# Interface edits in a minibinder against chorismate mutase

Target, a chorismate mutase from Gammaproteobacteria: MTKGNSKLSNFFQYVTKQHVLCLALFPFWALNAQAGEHEKIAQLIDQRLAYMKDVAGYKAENHLPIEDLPQERKVIEKSLTEAESFGLEGESVKNFMNAQINVAKAIQYRYRADWLSAPEKNWKPQDLANIRQKISALGGDTFREIAKELKSNRGAKIDYCSSIRAIQRHNLKTSDKEALCLALNQVKLK

Starting binder, a 63-residue minibinder: VKLTPSQRESVNVLLDFLERIAKKADEESREVLRRVRAAKAAGDDAALARILENDADDYLGFV

This is the structural model for those sequences.
Amino acid sequence: MTKGNSKLSNFFQYVTKQHVLCLALFPFWALNAQAGEHEKIAQLIDQRLAYMKDVAGYKAENHLPIEDLPQERKVIEKSLTEAESFGLEGESVKNFMNAQINVAKAIQYRYRADWLSAPEKNWKPQDLANIRQKISALGGDTFREIAKELKSNRGAKIDYCSSIRAIQRHNLKTSDKEALCLALNQVKLK
Amino acid sequence: VKLTPSQRESVNVLLDFLERIAKKADEESREVLRRVRAAKAAGDDAALARILENDADDYLGFV
Repeated sequence: MTKGNSKLSNFFQYVTKQHVLCLALFPFWALNAQAGEHEKIAQLIDQRLAYMKDVAGYKAENHLPIEDLPQERKVIEKSLTEAESFGLEGESVKNFMNAQINVAKAIQYRYRADWLSAPEKNWKPQDLANIRQKISALGGDTFREIAKELKSNRGAKIDYCSSIRAIQRHNLKTSDKEALCLALNQVKLK
Repeated sequence: VKLTPSQRESVNVLLDFLERIAKKADEESREVLRRVRAAKAAGDDAALARILENDADDYLGFV
């Protein structure tokens, strides 16, 4: 009596253990592998956007406008040249630079709107020198990482939208993330 | 005039940026590069501070 039950019990345990192990491993590895490769670029973009609070605060304290189209055009032109130094096709970066600047301005305007009715008494922006050099270094690091990912993918098209949509940042909206990732998807090697 | 540590790092980032674009840069940008190199070689922090104030916005971004 116990031998028959023992045989059936052992078979059931063996099948159950193998089944659970297979199910537990497959979904975890598939999700992590893809997210890990594009997560670095999304992290660099998010780190750059994190400075937009300080930029808005600095502009507010110094009575500077958020938008400066002539200056933005110069920054874009220089950034396309920098992207080329990493092996990116300069014109393919233009929409991405425009999207980054538009999202940056949107975040800055949203902070300025927030502060009209809810000022932050215990907060001060970082100094101008620190803000500038961090934003610029992150821009260069982003181009370097994009070029690395495209080269490792043999120049094939990459879809960044799942990693960009995963960004959570105050005053960053879903529509901003869509504009960013669609423009980022256009970037290609020379 | 002495640069703060943050201003010193800004000079380094500006120099790295200018060096990366030098071959295709316009003459204005190559002149800024020459001035950064000269001021850095001379240890002229006052000149470096003026470059950061007057010229860096075109390269380091503020958006």

The site was largely helical and rich in charged residues. The binder's first helix lay along target Lys78, Glu82, Ser85 and Gln133. Its third helix and C-terminal tail reached target Lys74, Arg132, Arg48 and Ile101.

All structures and binding outcomes here were computed rather than measured, and they may be mistaken. Each variant was built on the current lead, the best design up to that point.

## 1. p.Phe17Tyr + p.Leu60Glu

For the binder carrying p.Phe17Tyr + p.Leu60Glu, predicted association was strongly disfavored relative to the starting design. Binder Phe17, in the first helix, had rested against target Lys78 and Glu82, and Leu60, in the tail, against target Arg132 and Ser136. The variant could not be placed reliably on the target. Both edits made a hydrophobic contact more polar, which may have carried a desolvation cost, but their effects could not be separated.

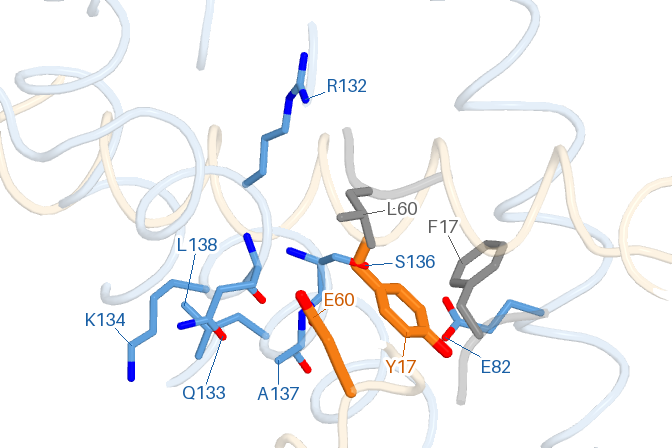
The p.Phe17Tyr + p.Leu60Glu variant overlaid on the earlier pose near target Glu82, Arg132 and Ser136, with old side chains gray, new ones orange and target residues blue. Each close-up shows one of several predicted models, with close polar atoms joined by dashes; the text follows the consensus of the predictions, so the two can differ.

## 2. p.Val63Trp

The binder with p.Val63Trp was a stronger predicted hit than the current lead. At the binder's C-terminus, Val63 had touched target Ile101 and hydrogen-bonded through its backbone to Arg48. Trp63 lay against target Arg48, Val75, Met97, Gln100 and Ile101. The large indole probably filled a partly hydrophobic recess that valine had left open. Binder Val13 also picked up contact with target Ser136 and Ala137. The edit was carried forward.

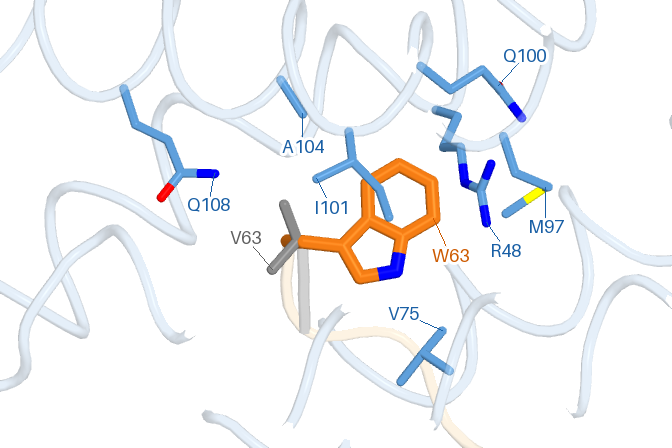
The p.Val63Trp edit among target Arg48, Val75, Met97, Gln100 and Ile101.

## 3. p.Glu9Gln + p.Lys24Phe

The computed effect of p.Glu9Gln + p.Lys24Phe on binding, judged against the current lead, was an improvement. Both positions lay in the first helix. Binder Glu9 had leaned on target Gln133, whereas Gln9 hydrogen-bonded to it and touched Ala129. Binder Lys24 had formed a salt bridge with target Glu84 but sat close to the like charge of Lys190. Phe24 instead packed against Glu84 and Ser85.

Relief of that repulsion may have helped, as may new polar contacts from binder Ser6 to target Asp127 and from binder Glu28 and Ser29 to target Lys78. Neither edit could be credited alone, and both were kept.

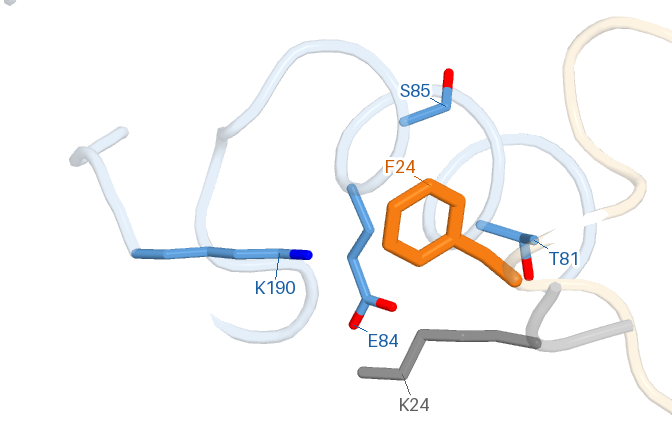
The p.Lys24Phe edit beside target Glu84, Ser85 and Lys190.

## 4. p.Phe24Ala + p.Asp57Leu

Variant p.Phe24Ala + p.Asp57Leu was modelled as a severely compromised binder next to the current lead. Alanine removed the ring that had covered target Glu84 and Ser85. Leucine removed the charge with which binder Asp57, in the third helix, had paired with target Arg132. No dependable pose emerged, and either loss could have been responsible. The lead was unchanged.

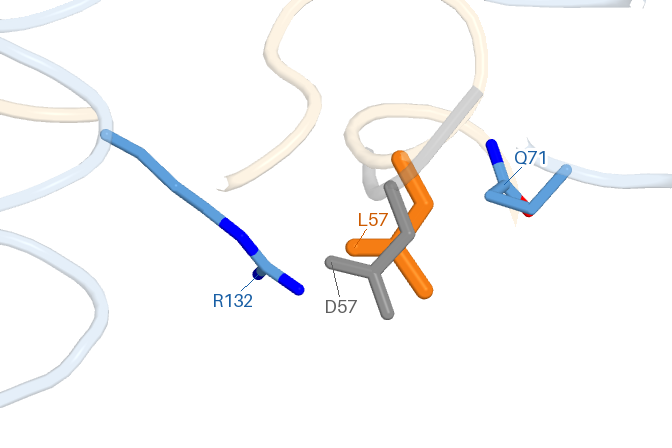
The p.Asp57Leu edit near target Gln71 and Arg132.

## 5. p.Asp26Tyr + p.Trp63Phe

In predicted binding, p.Asp26Tyr + p.Trp63Phe left the binder on par with the current lead. Binder Asp26, in the loop after the first helix, had formed a salt bridge with target Lys78. Tyr26 only grazed Glu77, and the hydrogen bond from binder Ser29 to Lys78 also disappeared. Phe63 retained most of the contacts tryptophan made in this lead, including target Gln71, Glu72, Val75 and Ile101. A smaller aromatic thus seemed acceptable at the terminus, although opposing effects could have cancelled. Neither edit was adopted.

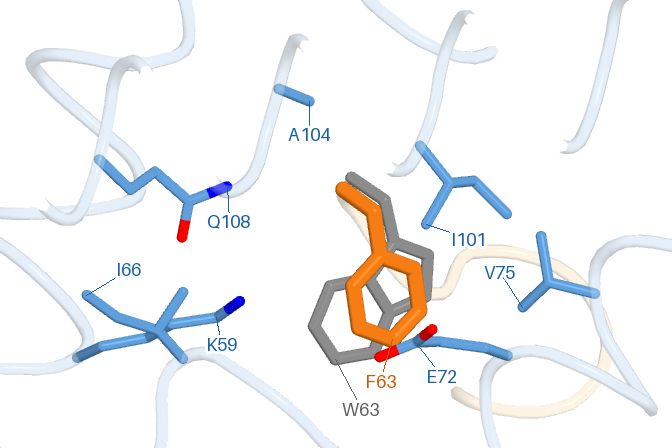
The p.Trp63Phe edit among target Glu72, Val75 and Ile101.

## 6. p.Phe24Tyr + p.Phe62Pro

With p.Phe24Tyr + p.Phe62Pro, computed association was favored over the current lead. Binder Tyr24 covered target Glu84 and Ser85 as phenylalanine had. In the tail, binder Phe62 had packed against target Val55, Tyr58, Lys59 and Leu128, while Pro62 merely brushed Val55, Lys59 and Gln71. The backbone hydrogen bond of binder Trp63 moved from target Arg48 to Gln108.

The contacts did not readily explain the gain, since packing was lost. Proline may have restrained the tail, or the added hydroxyl may have suited the polar surroundings of position 24. Both edits entered the lead.

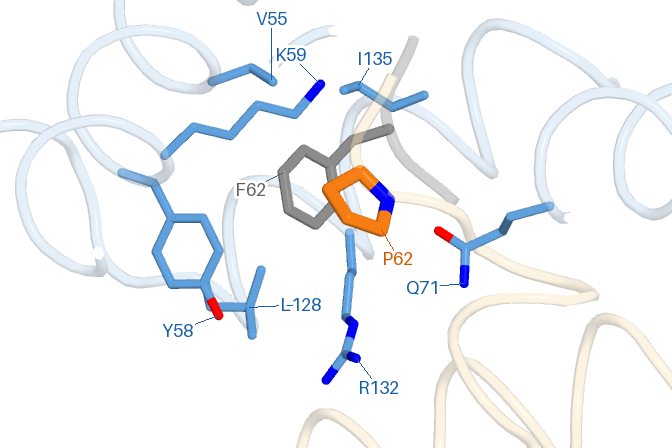
The p.Phe62Pro edit near target Val55, Tyr58, Lys59 and Leu128.

## 7. p.Ser10Thr + p.Pro62Glu

The binder with p.Ser10Thr + p.Pro62Glu came out as a stronger predicted hit than the current lead. In the first helix, Ser10 had hydrogen-bonded to target Arg132, and Thr10 made only slight contact with Ala129. Binder Glu62 replaced proline's marginal contacts with salt bridges to target Lys59 and Arg132, packing against Lys59 and Leu128, and a backbone hydrogen bond to Gln108.

An acid between basic residues offered a plausible explanation, though it was not tested alone. Binder Tyr24 also gained a hydrogen bond to target Lys190, and binder Arg20 gained others to Ser85 and Ser136. Both edits were retained.

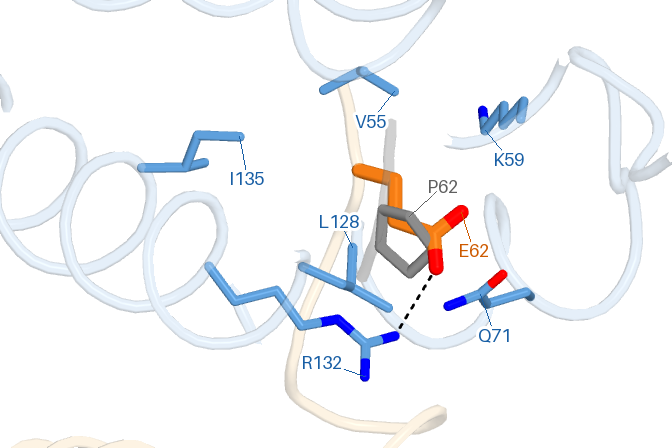
The p.Pro62Glu edit near target Lys59, Leu128 and Arg132.

## 8. p.Tyr24Met + p.Tyr59Gln

Against the current lead, the predicted effect of p.Tyr24Met + p.Tyr59Gln on binding was a large reduction. Binder Tyr24 had contacted target Glu84, Ser85 and Lys190, while Tyr59, in the third helix, had lain against target Lys78. An aromatic face can shelter a lysine's aliphatic stem, which flexible, polar glutamine does less well. With both rings gone, the binding pose was uncertain, and the variant was set aside.

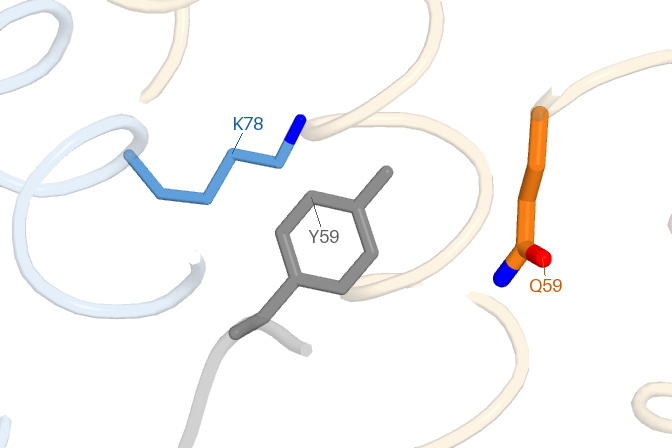
The p.Tyr59Gln edit beside target Lys78, with the variant overlaid on the earlier pose.

## 9. p.Tyr24Met

Variant p.Tyr24Met behaved in the model as a binder equivalent to the current lead. Binder Met24 still packed against target Glu84 and Ser85 but lacked the hydrogen bond to Lys190. Neither that bond nor the ring therefore seemed essential, provided a sizeable side chain covered the patch. This pointed to p.Tyr59Gln as the likely main cause of the preceding loss. Tyr24 stayed in the lead.

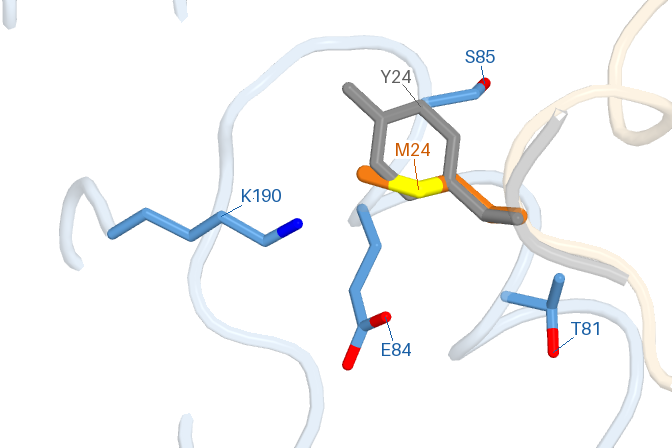
The p.Tyr24Met edit beside target Glu84, Ser85 and Lys190.

## 10. p.Gln9Arg + p.Leu60Gly

In terms of expected binding, p.Gln9Arg + p.Leu60Gly made the binder far inferior to the current lead. Binder Arg9 found no stable partner, giving up glutamine's contacts with target Ala129 and Gln133. Binder Leu60 had packed against target Arg132 and made backbone hydrogen bonds to it and Gln71, whereas Gly60 only skimmed Val75 and Arg132. Glycine may have loosened the tail, but binder Ser6 and Arg20 also lost hydrogen bonds, so the cause was unresolved. Both edits were dropped.

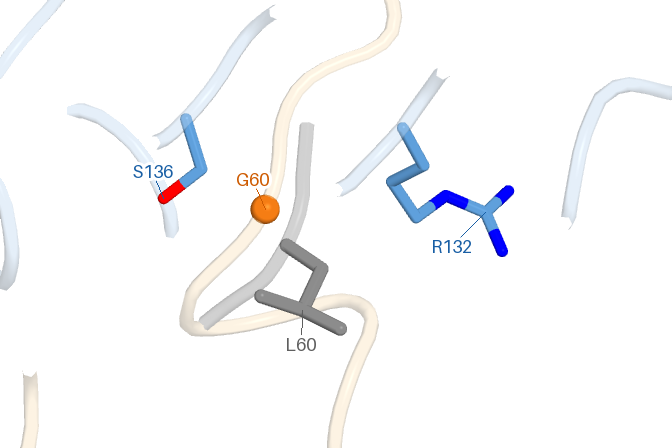
The p.Leu60Gly edit near target Arg132 and Ser136.

## 11. p.Ser6Gln + p.Phe17Met

For the binder carrying p.Ser6Gln + p.Phe17Met, modelled association was heavily disfavored relative to the current lead. Near the start of the first helix, Gln6 touched target Asn130 in place of serine's hydrogen bond to Asp127, and binder Gln9 lost its hydrogen bond to target Gln133. Binder Met17 met the same target residues as phenylalanine, Lys78 and Glu82, though perhaps less snugly without a flat ring. Either edit could have disturbed the seating of the helix, and neither was kept.

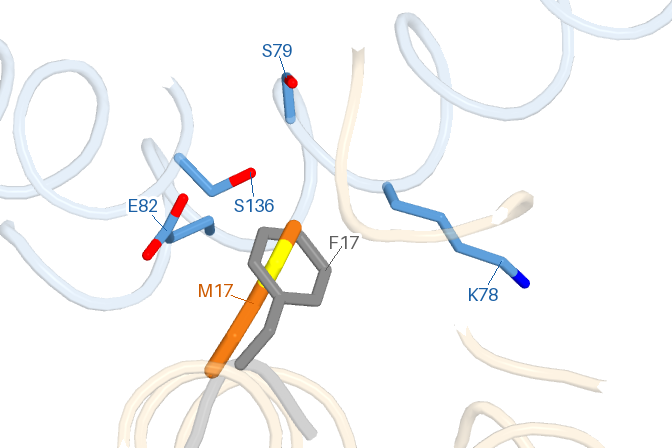
The p.Phe17Met edit beside target Lys78 and Glu82.

## 12. p.Tyr24Phe + p.Asp57Leu

The binder with p.Tyr24Phe + p.Asp57Leu was a much weaker predicted hit than the current lead. Binder Phe24 preserved packing on target Glu84 and Ser85 without the bond to Lys190. Binder Leu57 kept a backbone hydrogen bond to target Gln71 but only rested against Arg132, where aspartate had formed a salt bridge. Contacts along the first helix also rearranged. Because Phe24 had served in earlier leads and Met24 was tolerated, the lost charge at position 57 was the likelier cause. The lead stood.

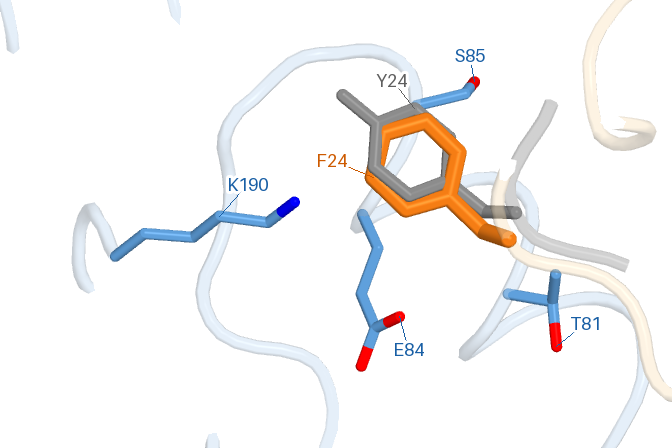
The p.Tyr24Phe edit beside target Glu84, Ser85 and Lys190.

## 13. p.Phe17Pro

The computed effect of p.Phe17Pro on binding was a large reduction from the current lead. No credible placement on the target was obtained. Proline removed the ring that lay against target Lys78 and Glu82 and, lacking a backbone amide hydrogen, probably distorted the binder's first helix. The result may therefore have reflected folding as much as contact. Phe17 was retained.

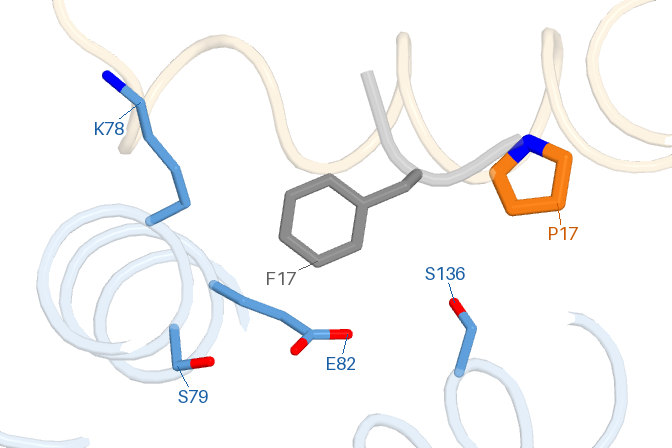
The p.Phe17Pro variant overlaid on the earlier pose near target Lys78 and Glu82.

## 14. p.Ser29Lys

Variant p.Ser29Lys was predicted to be a badly compromised binder compared with the current lead. Binder Ser29, in the second helix, had hydrogen-bonded to target Lys78. Lys29 gained a salt bridge with target Glu77 but lay against Lys78, which lost its salt bridge with binder Asp26. Binder Arg20 and Tyr24 also lost hydrogen bonds. Since variant 5 had tolerated losing the same polar contacts with Lys78, the added positive charge or bulk seemed the more likely problem. The edit was not adopted.

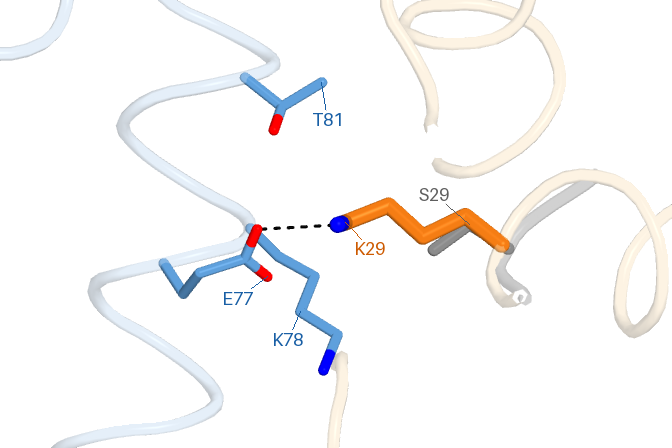
The p.Ser29Lys edit beside target Glu77 and Lys78.

## 15. p.Asp57Met + p.Leu60Val

In predicted binding, p.Asp57Met + p.Leu60Val made the binder inferior to the current lead. Binder Met57 packed against target Gln71 and Arg132 but could not replace the salt bridge. Binder Val60 still touched Arg132 and kept the backbone hydrogen bond to Gln71, while losing the one to Arg132. Binder Glu62 also lost its backbone bond to target Gln108. A weaker hold around Arg132 was a reasonable reading, though the edits were not isolated. The lead did not change.

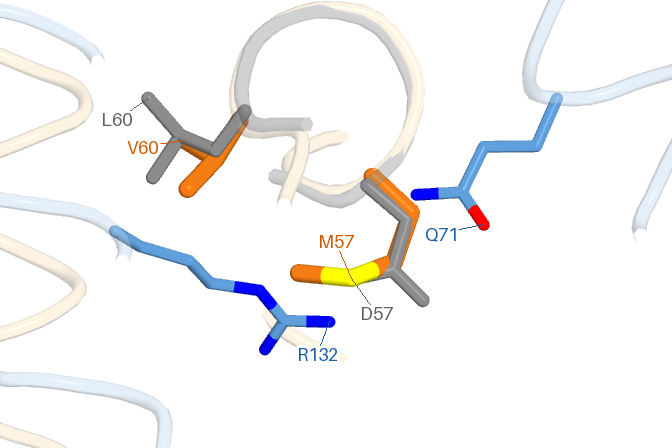
The p.Asp57Met + p.Leu60Val edits near target Gln71 and Arg132.

## 16. p.Asp58Asn

With p.Asp58Asn, computed association was on par with the current lead. Binder Asp58, in the third helix, had both packed against target Lys74 and formed a salt bridge with it. Asn58 kept only the packing. That charge pair apparently contributed little, perhaps because water competed for it. The lead kept Asp58.

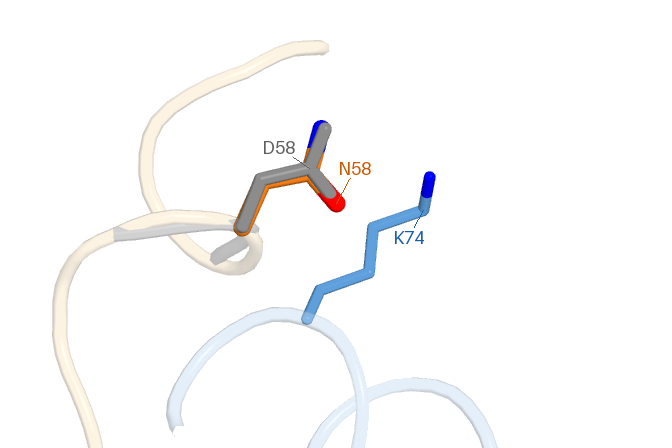
The p.Asp58Asn edit beside target Lys74.

## Final design and what the target favors

The best design was variant 7: VKLTPSQRQTVNVLLDFLERIAKYADEESREVLRRVRAAKAAGDDAALARILENDADDYLGEW

It carried p.Glu9Gln + p.Ser10Thr + p.Lys24Tyr + p.Phe62Glu + p.Val63Trp. It was predicted to bind far better than the starting design, with a confidently modelled interface.

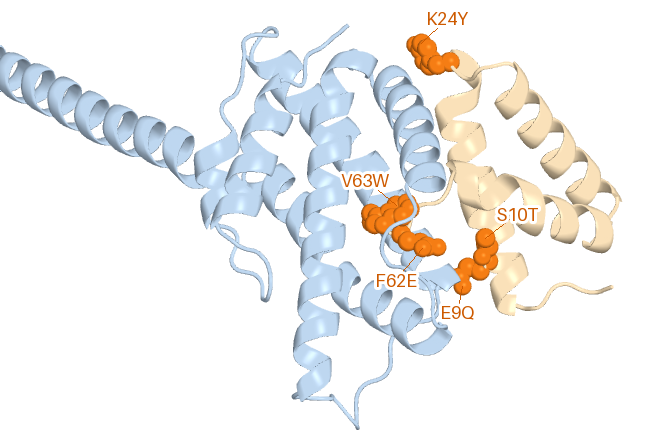
The whole final complex, with the target pale blue, the binder pale orange and side chains that differ from the start shown as orange spheres.

Along the binder's first helix, the predictions favored Phe17 against target Lys78 and Glu82, and a sizeable uncharged residue at position 24 over Glu84 and Ser85, where tyrosine and methionine were comparable. They also favored keeping Ser6 and Gln9 as polar partners for target Asp127 and Gln133, and a small residue at position 29 beside Lys78.

At the C-terminal end, they favored acids at binder positions 57 and 62 around target Arg132 and Lys59, Tyr59 against Lys78, and Leu60 against Arg132. Position 63 suited an aromatic reaching toward target Ile101, while the charge at position 58 was dispensable.

The clearest changes to avoid were proline at binder position 17 and lysine at position 29. On evidence from paired edits, the predictions also argued against hydrophobic replacements for Asp57, glutamine at position 59, and smaller or charged replacements for Leu60.